# Fitting a minibinder to a HicA family toxin

The surface our binder covers takes in a charge-rich helical patch, strand residues including a histidine, an isoleucine and a threonine, and nearby loops. It belongs to a HicA family toxin from a type II toxin-antitoxin system of Actinomycetes.

Target sequence: MVQVPGFRAMSGKDMLALLERELGYVVVKGRGKGSHQILRSPGRPQLTWALGKRDLAPVEVRKILVKDVGLTLEEAKEVIERG

Starting binder, 77 residues: MKVEDLDYSNPNELMKFYKEIFPKLSLDEKADAADEMGDIVMKKVEKGELSEKQLMDFWDVDSLMKKAIGDAILAAQ

Every structure and binding outcome here comes from computation, with no experimental measurement behind it. Each candidate makes several changes to the template, meaning the best design so far. Residues belong to the binder unless marked as the target's.

## 1. E52Y, L55F and I73Y

Problem: On helix 3, E52 and L55 rest against target V2, and L55 also meets target V59. I73 lies against target R31, G32, H36 and I38. Is the E52Y, L55F, I73Y candidate predicted to bind more tightly than the template?

Solution: No, far less tightly, and the model finds no reliable placement for it. Three aromatic rings may crowd the interface, but we cannot single one out. The template stays.

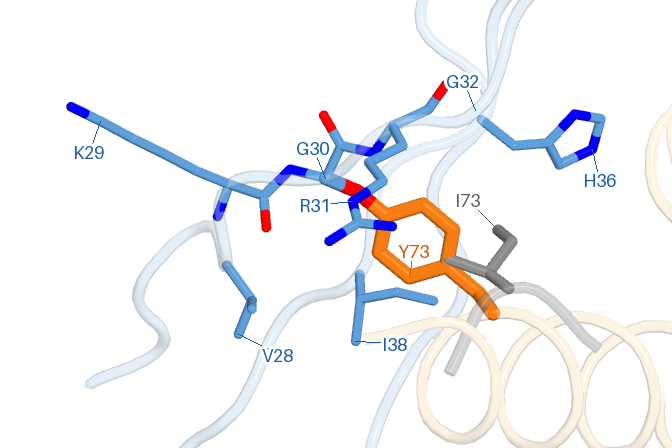
I73Y, with the old side chain in gray, the new in orange, and target residues including R31, H36 and I38 in blue. These views use one predicted model apiece and draw its polar contacts as dashes; the discussion ignores those that don't recur across predictions.

## 2. L27H and I73G

Problem: L27, on helix 2, leans on target K33, while I73 sits against target H36, I38 and the adjoining loop. Are L27H and I73G likely to make the binder stickier?

Solution: No, likely less sticky, so neither is kept. H27 has no lasting partner, G73 only grazes target R31, and hydrogen bonds to target S35 and D68 disappear. Glycine removes a hydrophobic side chain and tends to loosen helices, which may both matter.

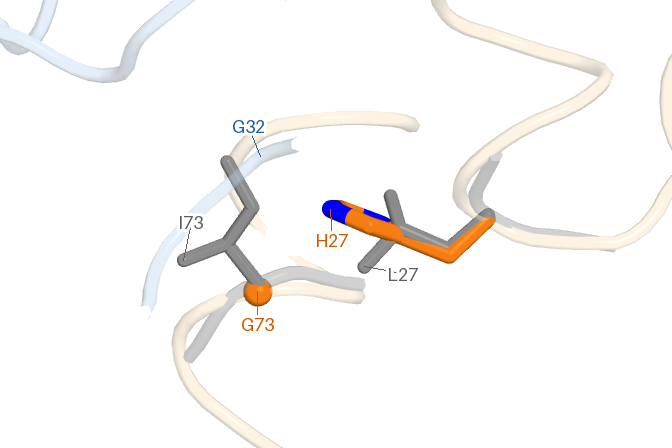
I73G and L27H, with target G32 and the old binder laid onto the new pose.

## 3. D28V and Q77M

Problem: D28, on helix 2, brushes target K33, and the terminal Q77 rests on target R31. Are D28V and Q77M expected to be affinity-enhancing or affinity-reducing?

Solution: Expected to be neither, and the template stands. The binder's V28 skims target G34, while M77 settles against target V28 and G30. Losses elsewhere may offset that packing: M42 leaves target V59, L55 leaves target V2, and S63 loses its hydrogen bond to target D68.

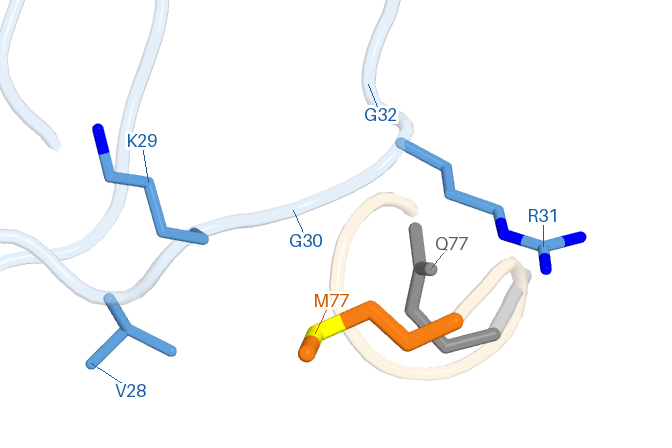
Q77M beside the target stretch from V28 to G32.

## 4. E52I and I69K

Problem: E52 touches target V2, and I69, further along helix 3, lies on target H36 and T48. Can you tell me whether E52I with I69K should bind more tightly or more loosely in the prediction?

Solution: Far more loosely, with no dependable bound arrangement predicted, so both are dropped. Lysine may bring a charge where nonpolar packing is needed, though losing the glutamate could also be responsible.

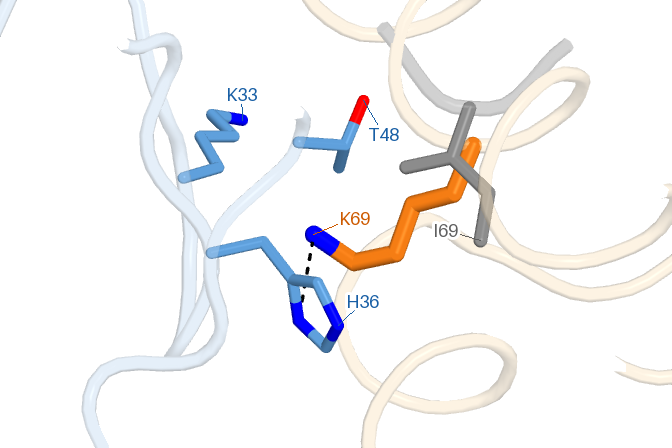
I69K with target K33, H36 and T48.

## 5. A31L, E52I and K66H

Problem: A31, on helix 2, sits against target H36, and E52 against target V2. K66, on helix 3, contacts target H36 and T48, with a backbone hydrogen bond to the latter. If you tried A31L, E52I and K66H, what would you anticipate for binding?

Solution: A large predicted decline, and the template is retained. The candidate cannot be placed with confidence, so no contacts explain the result. One possibility is that leucine is too large beside target H36.

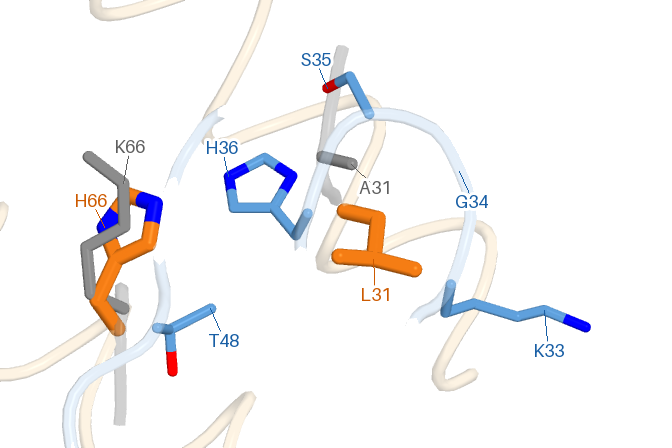
K66H and A31L with target K33 through H36 and T48.

## 6. G70Y and L74P

Problem: Late in helix 3, G70 lightly touches target I38, Q46 and T48, and L74 grazes target I38, R40 and Q46. Will G70Y and L74P let the modelled binder engage more strongly?

Solution: No, less strongly in the model, and neither is adopted. Y70 rests against target Q46 and hydrogen-bonds to it, but P74 holds no contact, and interactions with target V2, K67 and D68 are lost. Proline lacks the backbone hydrogen that a helix uses and may distort this one.

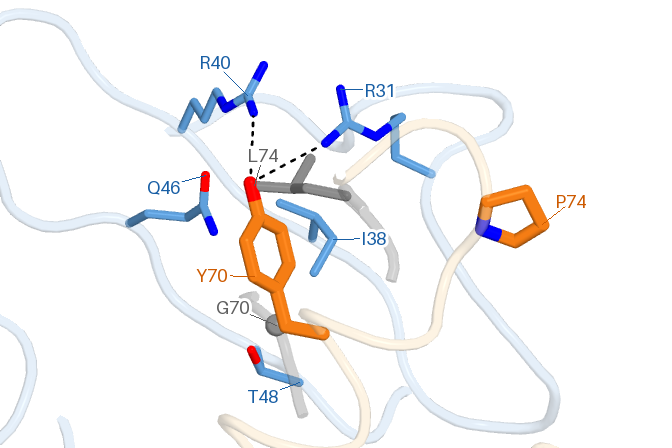
G70Y and L74P with target I38, R40, Q46 and T48.

## 7. D62E and K66L

Problem: Midway along helix 3, D62 forms a salt bridge with target K63, and K66 lies against target H36 and T48. Is the D62E, K66L candidate predicted to bind more tightly than the template?

Solution: Yes, tighter binding is predicted, and this becomes the template. E62 keeps the salt bridge, and L66 keeps the packing and backbone hydrogen bond at target T48, although some contacts with target V2, V59 and D68 lapse. Both new residues favor helices, and leucine offers packing without lysine's charge, so either change could contribute.

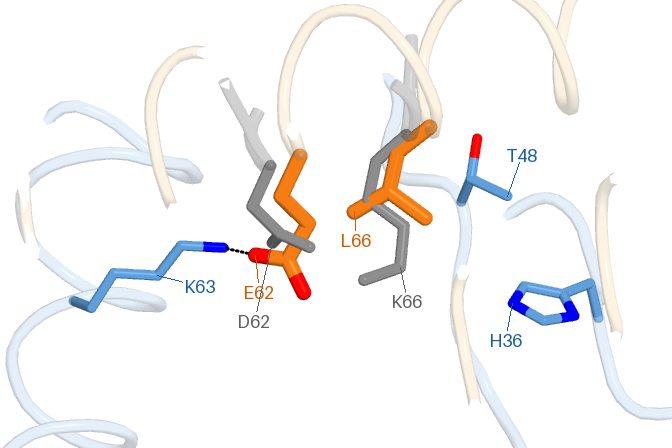
K66L and D62E with target H36, T48 and K63.

## 8. D60I and I73N

Problem: D60, on helix 3, makes a salt bridge with target K67, and I73 now rests on target H36 and I38. Are D60I and I73N likely to make the binder stickier?

Solution: No, likely less sticky, so the template holds. I60 finds no stable partner. N73 meets target G30 and hydrogen-bonds to the backbone of target R31 and H36, which apparently does not repay the lost salt bridge and hydrophobic packing.

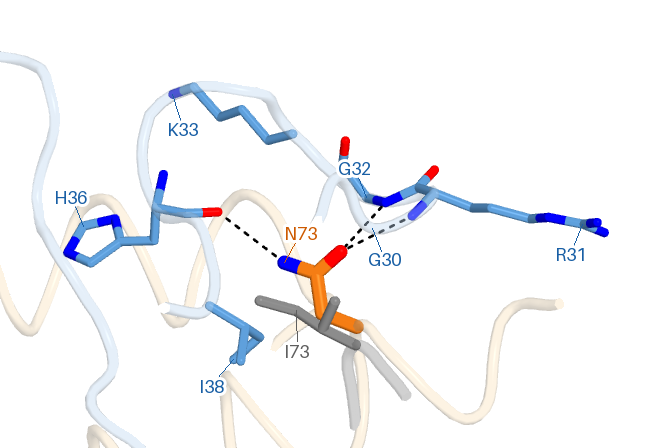
I73N with target G30, R31, H36 and I38.

## 9. K16A, A31G and G38T

Problem: K16 on helix 1 and G38 on helix 2 have no regular contact with the target, while A31 presses on target H36. Are K16A, A31G and G38T expected to enhance or reduce affinity?

Solution: Expected to enhance it, and all three enter the template. A16 stays off the interface, G31 skims target S35 and H36, and T38 just reaches target E60. Such faint contacts do not explain the gain, though glycine may give the histidine room.

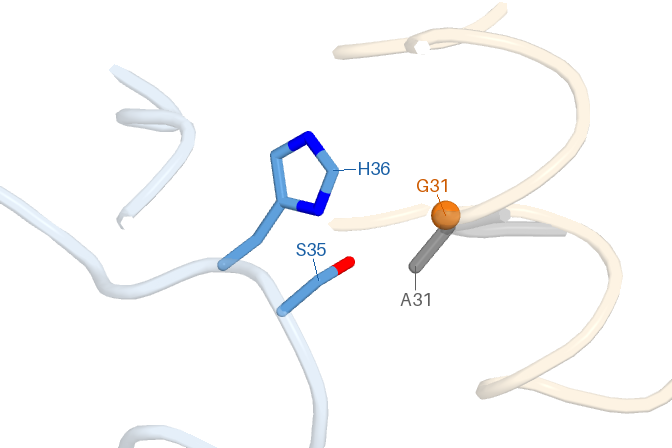
A31G with target S35 and H36.

## 10. L55M and E62P

Problem: L55 lies against target V59, and E62 pairs with target K63. Would you tell me whether L55M with E62P is predicted to bind more tightly or more loosely?

Solution: Much more loosely in the prediction, unfortunately, and both are discarded. M55 only brushes target V59 and R62, and P62 loses the salt bridge. Other packing on target V2 and V59 goes too, although S63 regains its bond to target D68. A proline in the middle of the main contact helix is the likeliest cause.

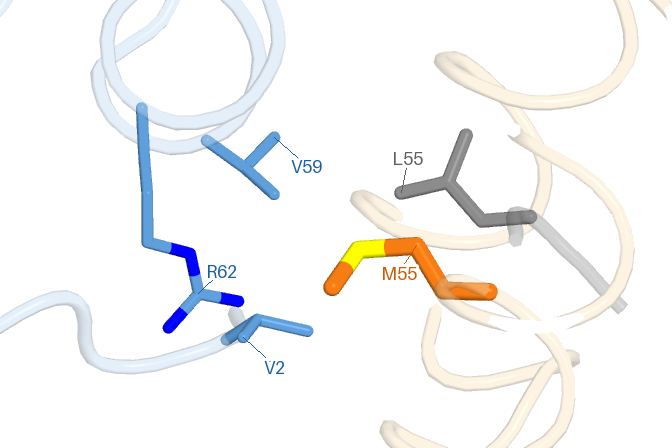
L55M with target V2, V59 and R62.

## 11. L27A, E52D and Q77V

Problem: In this template L27 has no consistent partner, E52 touches target V2 and forms a salt bridge with target R62, and Q77 grazes target G30 and R31. What would you anticipate from L27A, E52D and Q77V?

Solution: A steep decline in predicted binding, leaving the template unchanged. A27 and V77 hold no contacts, D52 scarcely reaches target V2, and L55 comes off target V59. Aspartate keeps the charge but may be too short to maintain glutamate's contacts.

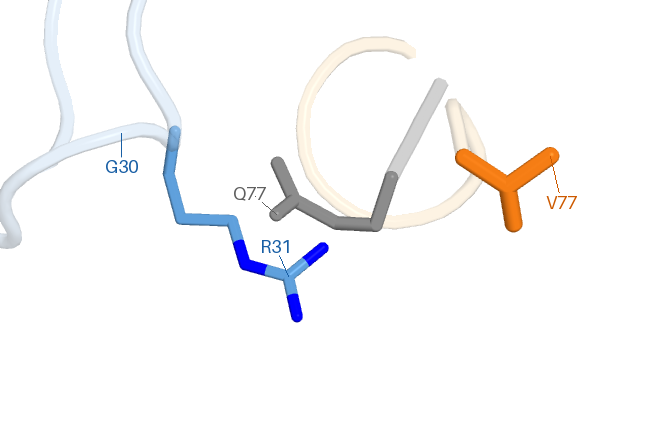
Q77V with target G30 and R31.

## 12. G31Y, T38N and E62D

Problem: G31 skims target S35 and H36, T38 brushes target E60, and E62 pairs with target K63. Will G31Y, T38N and E62D let the modelled binder engage more strongly?

Solution: No, far less strongly by computation, and none is kept. Y31 lies against target K33 and H36 and hydrogen-bonds to that lysine's backbone. N38 loses touch, D62 retains the salt bridge, and S63 bonds to target D68. These contacts do not account for the drop, though accommodating tyrosine may carry a cost.

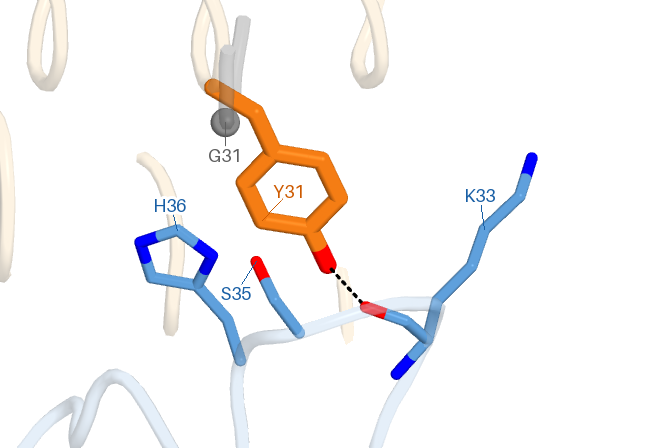
G31Y with target K33, S35 and H36.

## 13. G31A, I69V and L74E

Problem: G31 lightly meets target S35 and H36, I69 rests on target H36 and T48, and L74 grazes target I38, R40 and Q46. Is the G31A, I69V, L74E candidate predicted to bind more tightly?

Solution: No, weaker binding is predicted, and we keep the template. A31 presses on target H36 and E74 forms a salt bridge with target R40, but V69 retains only target T48. The histidine may be better served by isoleucine at 69 than by alanine at 31.

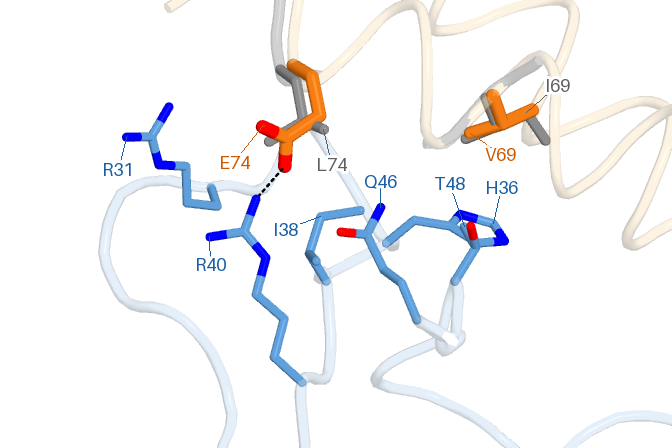
L74E and I69V with target H36, I38, R40 and T48.

## 14. D35S and W59F

Problem: D35, on helix 2, hydrogen-bonds to target H36. W59, on helix 3, spreads across target V59, E60, K63 and K67. Are D35S and W59F likely to make the binder stickier?

Solution: Yes, likely stickier, and both join the template. S35 only brushes target H36, while F59 retains target V59, E60 and K63. S63 gains hydrogen bonds to target K63 and D68. The smaller ring may let the helices seat better, though its effect cannot be separated from that of D35S.

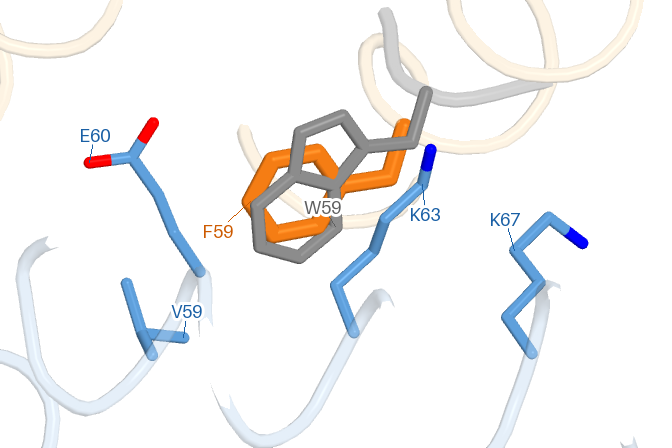
W59F with target V59, E60, K63 and K67.

## 15. S63D, L74E and Q77S

Problem: S63 hydrogen-bonds to target K63 and D68, and both L74 and Q77 now lean on target R31. Are S63D, L74E and Q77S expected to enhance or reduce affinity?

Solution: Expected to do neither, so the template remains. D63 forms salt bridges with target K63 and K67, E74 forms one with target R40, and M42 and L55 regain some packing. However, D63 sits near the negative target D68, S77 loses contact, and F59 leaves target V59 and E60. Gains and losses plausibly cancel.

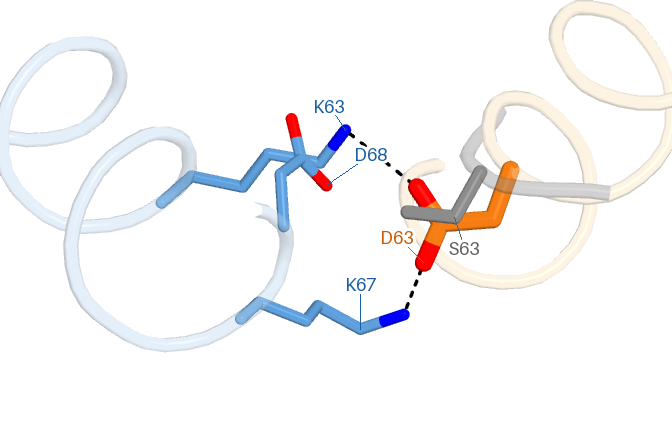
S63D with target K63, K67 and D68.

## 16. T38R, S63W and G70L

Problem: T38 grazes target K53 and E60, S63 bonds to target K63 and D68, and G70 skims target I38 and T48. Would you say T38R, S63W and G70L give tighter or looser predicted binding?

Solution: Far looser, with no trustworthy placement predicted, and none is carried forward. All three add bulk, and tryptophan in particular may not fit the polar site that serine occupies.

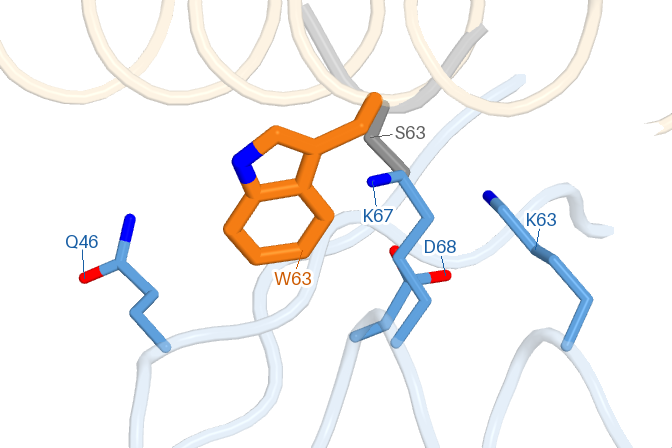
S63W laid onto the earlier design's pose, with target Q46, K63, K67 and D68.

## What this target wants

The best design is candidate 14, predicted to bind far better than the start, with a confidently modelled interface. It carries K16A, A31G, D35S, G38T, W59F, D62E and K66L.

Final sequence: MKVEDLDYSNPNELMAFYKEIFPKLSLDEKGDAASEMTDIVMKKVEKGELSEKQLMDFFDVESLMLKAIGDAILAAQ

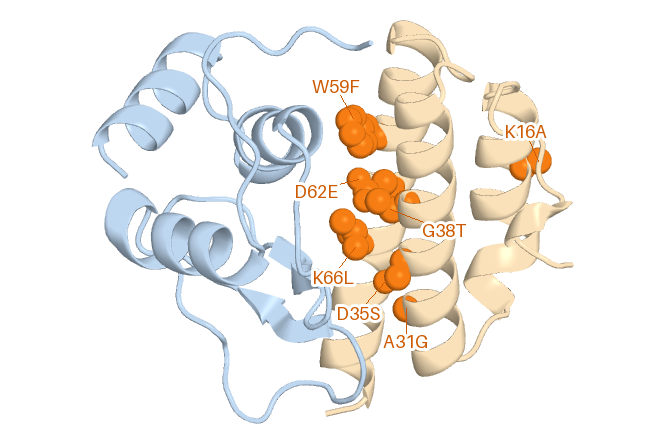
The whole final complex, with the target in pale blue, the binder in pale orange, and side chains that differ from the start as orange spheres.

Because the changes come in groups, preferences at single positions are inferences. The predictions favor an interface carried by helix 3, with M42 of helix 2 resting on target E60. Against the target's helical patch they favor hydrophobic L55 and F59, acidic D60 and E62 opposite target K67 and K63, and a small hydrogen-bonding residue at 63. Against the strands they favor aliphatic L66, I69 and I73, covering target T48, H36 and I38. At the ends, E52 meets target V2, while L74 and Q77 meet target R31.

The predictions disfavor proline in helix 3, bulk at 31, 63 or 70, and replacement of E52, I69 or I73. An added hydrogen bond or salt bridge does not reliably improve predicted binding when packing is lost alongside it.